# An antibody Fv against a Nif11 domain/cupin domain protein

The target was a Nif11 domain/cupin domain protein from Peptoniphilaceae.

Target sequence: MDKLYNIFKNIRFSSEDEIEEKIYEDDGIKVIRTMSLDQVTGFYDQDELEIVFLLKGKAQIEYEDGRRLDLGEGDSLVIRPHEIHRVSWQEEAVWLCIFRK

Starting Fv, numbered sequentially along each chain: VH: EVQLQESGPSLVKPSQTLSLTCSVTGDSVENIDWSWIRKFPGNKLEYMGYILQRGKTKYHPSLKSRISITRDTSKNQHYLQLSSVTTEDTATYYCANWTLSYWGEGTLVTVSA VL: DIVLTQSPATLSVTPGDSVSLSCRASQSIKRYLHWYQQKSHESPRLLIKYASRLESGIPSRFSGSGSGTDFTLSINSVETEDFGMYFCQQSLGLLYTFGGGTKLEIK

In silico complex, binder last:
């Protein structure tokens, strides 16, 4: 893969699964692009701090207590370790996800 | 608190369609993602499928040609239809929320000639 | 499909005994395992979520442990209201699966 990466190029969606591309990873940080047509996720309980940016599309994140947060293009949020959450719906979403261990 | 109640016929003939209604009441009905589960004689539990707040469904592969989960949000109800039933579909049927933290009381449906 | 195998199938104990129930997954499910109790003529009741987190309102004599493929539900000093069926359930996939259950019965 070339050193230059454009997060808005080669956007594609699958009706079966979210498409995940690793941009960078080392022992301390992982950076991925996730492209989701309409998939819902299960609730995640993760060890990592995660910073998400919704770059295209629309989505909703639900927390374990039932609180729901609507995201539009350009929105970002921090998900703390063990903060249980899921994507409850999304529409042609392009995410930048940054995990810090 | 959220309460769920199943209703429908307790006896269905083979080859017919089983139809059940789940009615939802409570102070906070924000969990509009709904599940159906059944328990067979012998205590085997099977997750049948779900319907999400925006209408998307997913069904157990063994049921996908026979099952339909739908809803009426204005009535706070969701519905299970299972076509072409056989005696192997005899079970107690439950509705539940997405995380399975709230369950209905369950309704026994017997499939018999 | 992710298969959950519970053992033993039946566990006979006297009130006051401490017991452990096993659930083994056919592949790693990380901590996405949940435990339910079902008494006769009742609906399943969530006890433990995410392997070890006690659900609100559940007595502290219940505890859960494990990750990956091997999980345990422990009941410290069984009480008479604890007899019934216990099921594990995984939520790694969107189509959940359940274990075959362990019947906890009075000796």
């Amino acid at each position: 893969m070339d050193k230059l990466y454009n997060i808005f190029k080669n956007i594609r969606f699958s009706s079966e699964d979210e498409i995940e591309e690793k941009i960078y990873e080392d022992d301390g940080i992982k950076v991925i692009r996730t492209m989701s047509l309409d998939q819902v996720t299960g609730f995640y309980d993760q060890d990592e701090l995660e910073i998400v940016f919704l770059l295209k599309g629309k989505a909703q994140i639900e927390y374990e207590d039932g609180r729901r947060l609507d995201l539009g293009e350009g929105d970002s949020l921090v998900i703390r370790p063990h903060e249980i959450h899921r994507v409850s719906w999304q529409e042609e979403a392009v995410w930048l996800c940054i995990f810090r261990k | 608190e959220v309460q769920l109640q199943e209703s429908g016929p307790s006896l269905v003939k083979p080859s017919q369609t089983l139809s059940l209604t789940c009615s939802v009441t409570g102070d906070s009905v924000e969990n509009i993602d709904w599940s159906w589960i059944r328990k067979f004689p012998g205590n085997k539990l099977e997750y049948m499928g779900y319907i999400l707040q925006r209408g998307k469904t997913k069904y157990h592969p063994s049921l996908k040609s026979r099952i339909s989960i739908t809803r009426d949000t204005s009535k706070n109800q969701h519905y299970l239809q299972l076509s072409s039933v056989t005696t192997e579909d005899t079970a107690t049927y439950y509705c539940a929320n997405w995380t399975l933290s709230y369950w209905g009381e369950g309704t026994l449906v017997t499939v018999s000639a | 499909d992710i298969v959950l195998t519970q053992s033993p199938a039946t566990l006979s104990v006297t009130p006051g005994d401490s017991v452990s129930l096993s659930c083994r997954a056919s592949q790693s499910i990380k901590r996405y395992l949940h435990w339910y109790q079902q008494k006769s003529h009742e609906s399943p009741r969530l006890l433990i979520k995410y392997a070890s987190r006690l659900e609100s309102g559940i007595p502290s004599r219940f505890s859960g442990s494990g990750s990956g493929t091997d999980f345990t539900l422990s009941i410290n000093s069984v009480e008479t209201e604890d007899f019934g069926m216990y099921f594990c359930q995984q939520s790694l996939g969107l189509l959940y699966t359940f274990g075959g259950g362990t019947k906890l019965e009075i000796k």

All structures and binding changes described here were predicted by computation, and none was checked by experiment.

## The light chain and the Phe43–Glu48 loop

The first candidate changed L:Tyr32 to Asn (H: and L: mark the antibody chains, and unprefixed residues are the target's). The tyrosine had packed against Tyr44 and hydrogen-bonded to the Asp45 backbone. Predicted affinity rose, and this became the working design. Asparagine kept the hydrogen bond and settled against Asp45, while L:Lys30 reached Glu48 and L:Tyr50 bonded to the Phe43 backbone. The smaller side chain probably let its neighbours approach the loop.

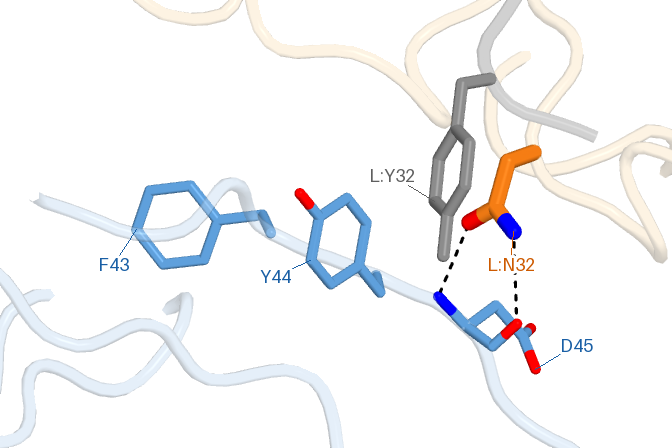
L:Tyr32 to Asn beside Phe43, Tyr44 and Asp45, with the old side chain gray, the new one orange and target residues blue. Dashes in these pictures mark polar contacts in a single prediction; only those that persist from model to model count as bonds in the text.

Next came L:Arg31 to Tyr. The arginine lay against Asp45, formed a salt bridge with Asp47 and hydrogen-bonded to His82. Relative to the working design, modelled binding deteriorated. Tyrosine touched all three and hydrogen-bonded to Asp47, but a neutral ring was apparently a poor substitute for guanidinium on this acidic loop.

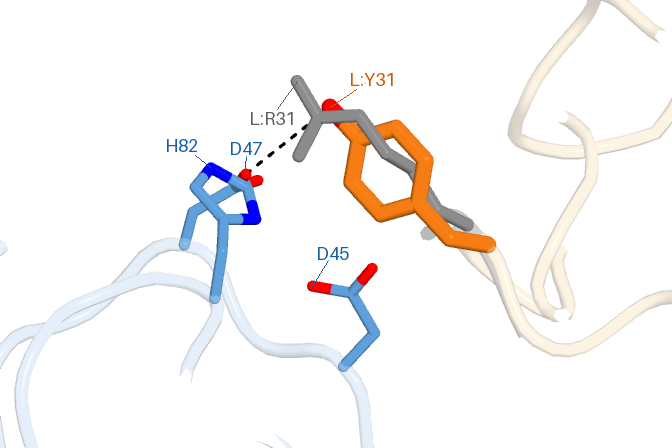
L:Arg31 to Tyr, with Asp45, Asp47 and His82.

L:Tyr50 to Phe altered a residue that bonded to the Phe43 backbone and packed against Phe43, Asp45 and Ile84. Computed affinity sank below the working design's. The ring kept its packing but lost the hydrogen bond, suggesting that the hydroxyl mattered.

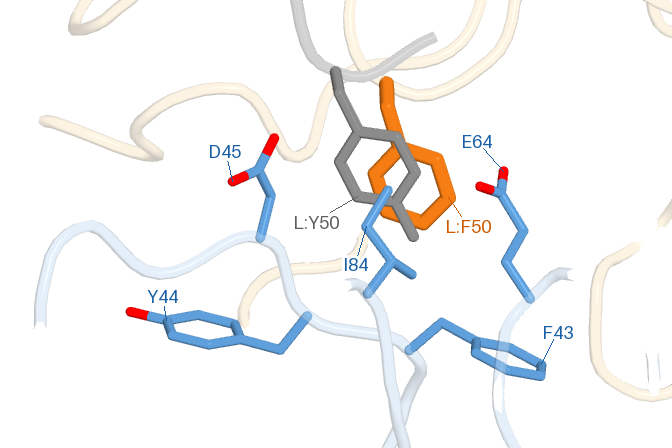
L:Tyr50 to Phe, with Phe43, Asp45 and Ile84.

One candidate combined L:Arg31 to Lys, at the contact with Asp45, Asp47 and His82, with L:Leu94 to Pro, where leucine rested on Thr41. Its predicted binding was far inferior. The complex could not be modelled reliably, and this candidate alone could not separate the two effects.

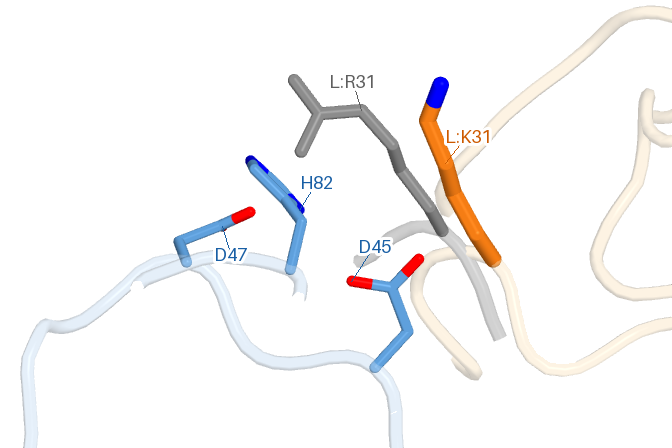
L:Arg31 to Lys, with Asp45, Asp47 and His82.

L:Tyr50 to Gln replaced the ring lying against Phe43, Asp45 and Ile84. The substitution cost a great deal of predicted affinity, and no dependable binding geometry emerged. Glutamine can form hydrogen bonds, but presumably could not supply the ring's broad, rigid surface.

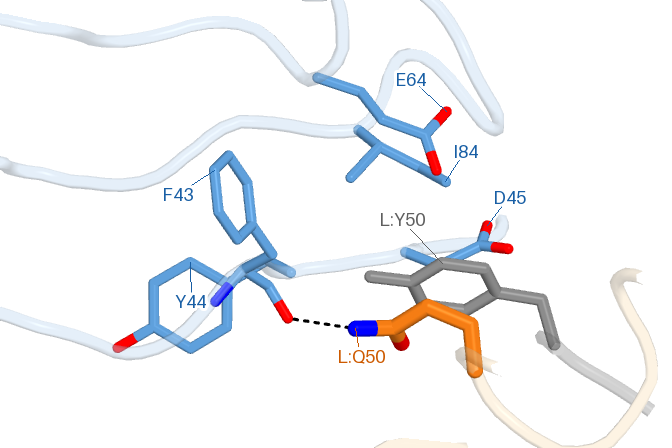
L:Tyr50 to Gln, with Phe43, Asp45 and Ile84.

L:Arg31 to Lys was then tried alone, again replacing the partner of Asp47 and His82. Modelled binding weakened. Lysine held no stable contact, so charge alone seemed insufficient without arginine's reach and multiple hydrogen-bond donors. The milder loss suggested that proline at L:94 had added to the earlier damage.

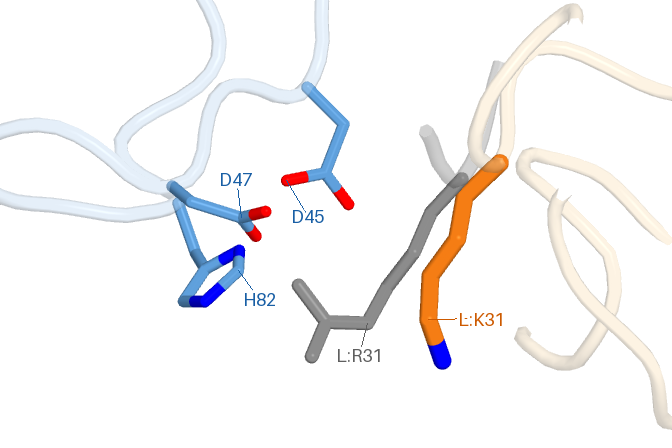
L:Arg31 to Lys, with Asp45, Asp47 and His82.

## Salt bridges across both chains

L:Arg53 to Lys changed a residue paired with Glu64. Expected affinity fell below that of the working design. Lysine kept the salt bridge, but H:Trp98 lost its packing against Arg86 and L:Tyr50 its backbone hydrogen bond. The local contacts did not explain these wider changes.

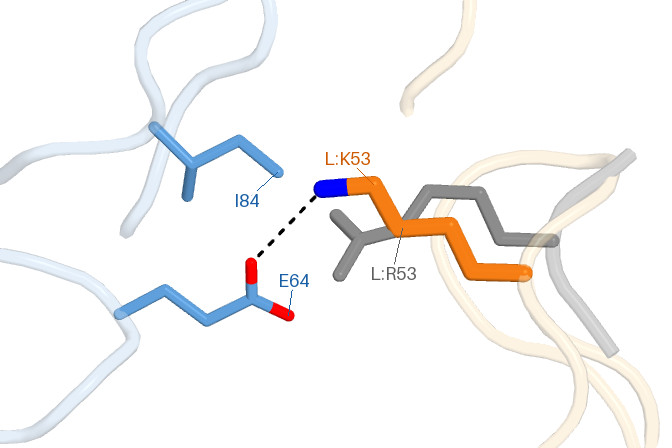
L:Arg53 to Lys, with Glu64 and Ile84.

H:Lys58 to Thr and L:Lys30 to Tyr came together, replacing lysines paired with Asp17 and Glu48, respectively. Predicted binding proved inferior. Threonine found no lasting partner, and tyrosine lay against Asp47. The lost salt bridges were the likely cause, though their shares were unknown.

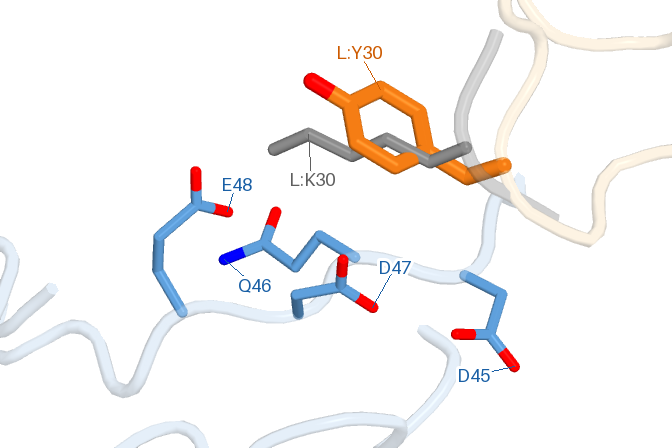
L:Lys30 to Tyr, with Asp45, Asp47 and Glu48.

H:Asp33 to Met removed the carboxylate paired with Arg86. Computed affinity dropped sharply, and the antibody could not be placed with confidence. Methionine probably left the target's arginine without a needed countercharge.

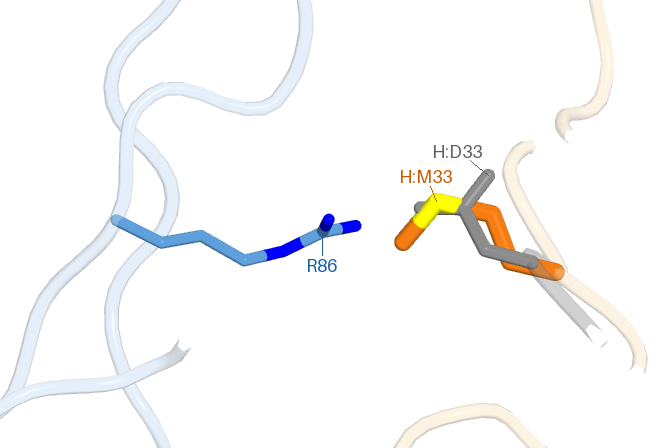
H:Asp33 to Met, with Arg86.

H:Arg54 to Trp replaced a side chain that packed against Trp89 and paired with Glu91. Modelled binding was essentially unchanged, and the working design kept its arginine. Tryptophan lay against Asp38 and Trp89, so added packing may have offset the lost salt bridge.

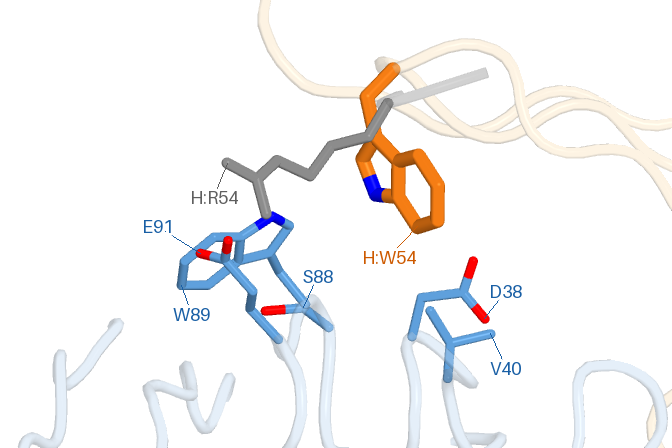
H:Arg54 to Trp, with Asp38, Trp89 and Glu91.

## CDR-L1 and CDR-L2 around Asp45

L:Arg31 to Thr shortened the side chain spanning Asp45, Asp47 and His82. Predicted affinity sank far below the working design's. Threonine only grazed Asp45, while L:Lys30 lost Glu48 and L:Asn32 lost Asp45. Arginine thus appeared to anchor this whole stretch of CDR-L1.

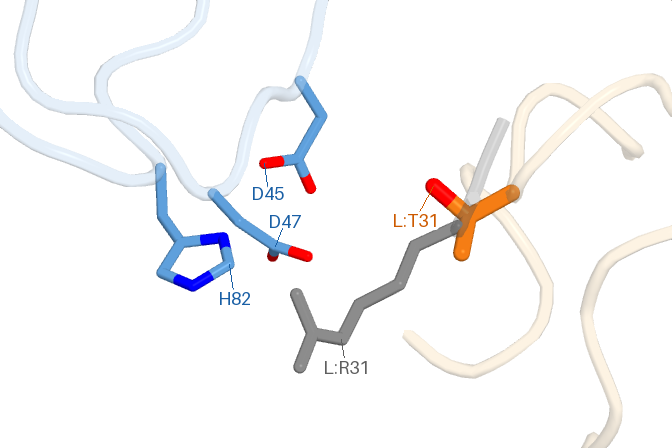
L:Arg31 to Thr, with Asp45, Asp47 and His82.

L:Tyr50 to His put a smaller ring where tyrosine met Phe43, Asp45 and Ile84. Its computed binding was inferior. Histidine still packed against Phe43 and Ile84, but lost Asp45 and the backbone hydrogen bond. Tyrosine seemed to need both its ring and its hydroxyl here.

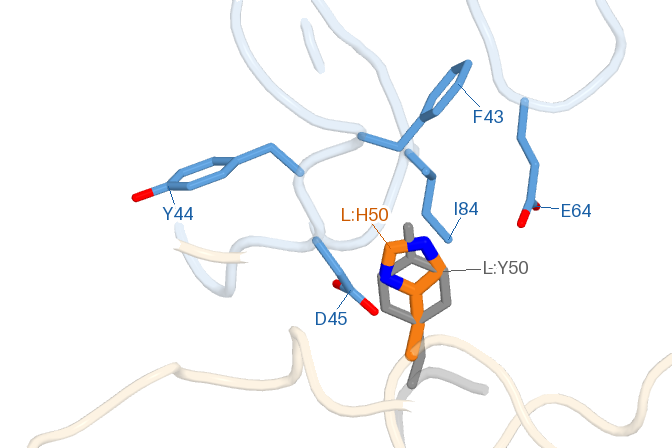
L:Tyr50 to His, with Phe43, Asp45 and Ile84.

## The target's strands and acidic loop

H:Gln53 to Tyr was paired with L:Lys30 to Arg. The glutamine had only brushed Arg68, and the lysine bridged to Glu48. Predicted affinity increased, and both substitutions entered the working design. Arginine engaged Asp47 as well as Glu48, while tyrosine lightly touched Gln60, Arg68 and Trp89. The extra salt bridge was a plausible reason, but neither substitution was tested alone.

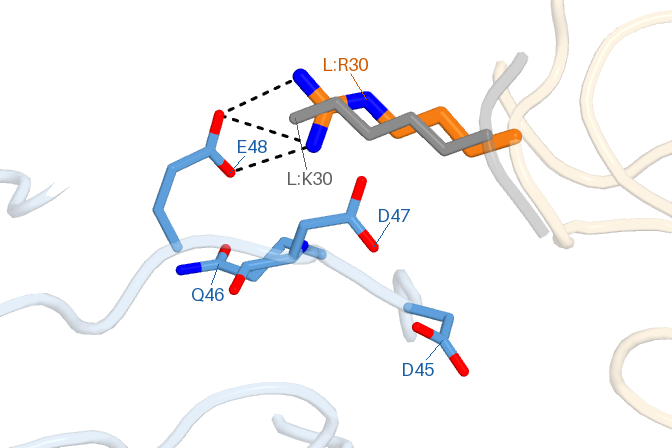
L:Lys30 to Arg, with Asp47 and Glu48.

H:Asn31 to Tyr and H:Arg54 to Asp followed. The asparagine's backbone had bonded to Arg68, and the arginine had engaged Trp89 and Glu91. Modelled binding deteriorated severely. Tyrosine scarcely reached Arg68, aspartate held no steady contact, and H:Lys56 lost its salt bridge with Asp38. A short acid near Glu91 may have been repelled while offering Trp89 little surface, though the tyrosine could also have contributed.

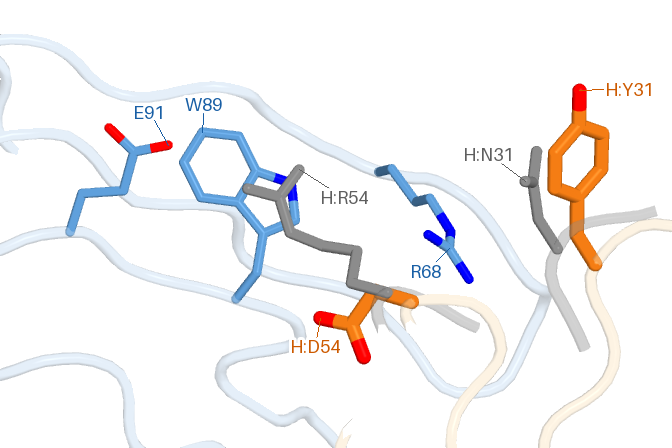
H:Arg54 to Asp and H:Asn31 to Tyr, with Arg68, Trp89 and Glu91.

H:Asp33 to Glu lengthened the partner of Arg86. Expected affinity stayed about level, and aspartate was retained. Glutamate preserved the salt bridge, although H:Asn31 lost its bond to Arg68 and L:Arg31 a salt bridge with Asp45. Together with the methionine result, this suggested that charge mattered more than length.

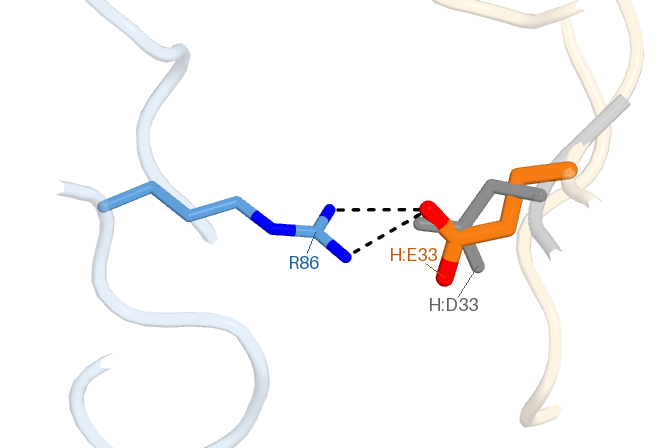
H:Asp33 to Glu, with Arg86.

## CDR-L3 beside Phe43 and Tyr44

L:Leu92 to Gly changed a residue whose backbone hydrogen-bonded to Tyr44. Predicted binding was far inferior to the working design's. Glycine made only glancing contact with Tyr44, and L:Tyr50 lost its hold on Phe43. The added flexibility probably unsettled a backbone that leucine had kept in position.

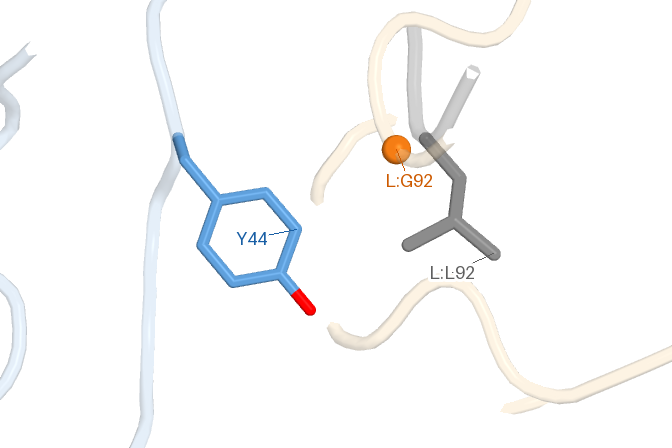
L:Leu92 to Gly, with Tyr44.

L:Ser91 to Met enlarged a residue that lightly touched Phe43 and Tyr44. Predicted affinity rose, and the substitution was kept. Methionine touched the same pair just as lightly, and L:Tyr50 stopped packing against Phe43, so the contacts did not account for the gain.

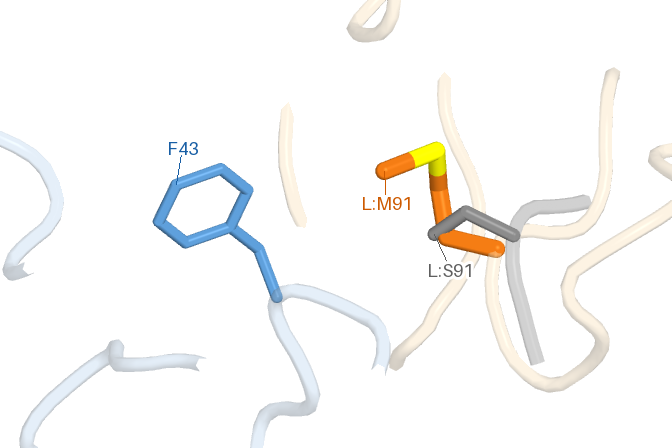
L:Ser91 to Met, with Phe43.

## The assembled interface

That candidate was the best overall, carrying H:Gln53 to Tyr, L:Lys30 to Arg, L:Tyr32 to Asn and L:Ser91 to Met. Its predicted binding was far better than the starting design's, and its interface was modelled with confidence.

Final sequence: VH: EVQLQESGPSLVKPSQTLSLTCSVTGDSVENIDWSWIRKFPGNKLEYMGYILYRGKTKYHPSLKSRISITRDTSKNQHYLQLSSVTTEDTATYYCANWTLSYWGEGTLVTVSA VL: DIVLTQSPATLSVTPGDSVSLSCRASQSIRRNLHWYQQKSHESPRLLIKYASRLESGIPSRFSGSGSGTDFTLSINSVETEDFGMYFCQQMLGLLYTFGGGTKLEIK

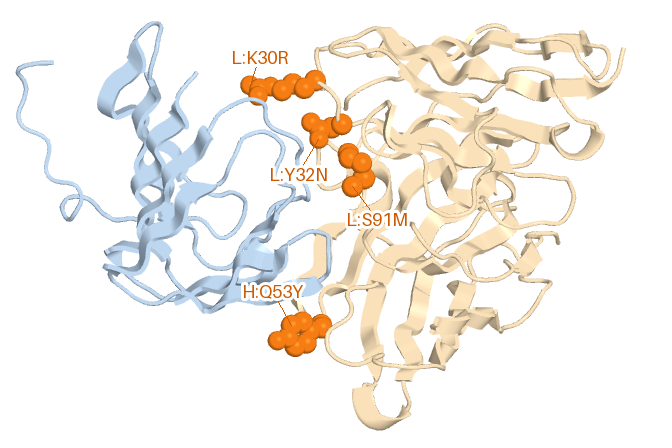
The whole final complex, with the target pale blue, the binder pale orange and side chains that differ from the start as orange spheres.

On the acidic Asp45–Glu48 stretch, the predictions favored arginine at L:31 and the compact asparagine at L:32, with arginine at L:30 supported only as part of a pair. They favored tyrosine at L:50 for both packing and backbone hydrogen bonding, leucine at L:92 beside Tyr44, and methionine over serine at L:91. Opposite Glu64, arginine at L:53 was preferred to lysine.

On the heavy chain, the predictions favored an acid of either length at H:33, facing Arg86, and a large side chain, arginine or tryptophan, at H:54 against Trp89. H:Tyr53, the other half of the retained pair, also packed against Trp89 in the final model. H:Trp98 covered Val40, Gly42, Phe43 and Arg86, but was never varied.

The predictions argued against replacing L:Arg31 or L:Tyr50, even conservatively, against neutralizing H:33, and against glycine at L:92. Proline at L:94 and aspartate at H:54 also looked risky, though each appeared only alongside another substitution.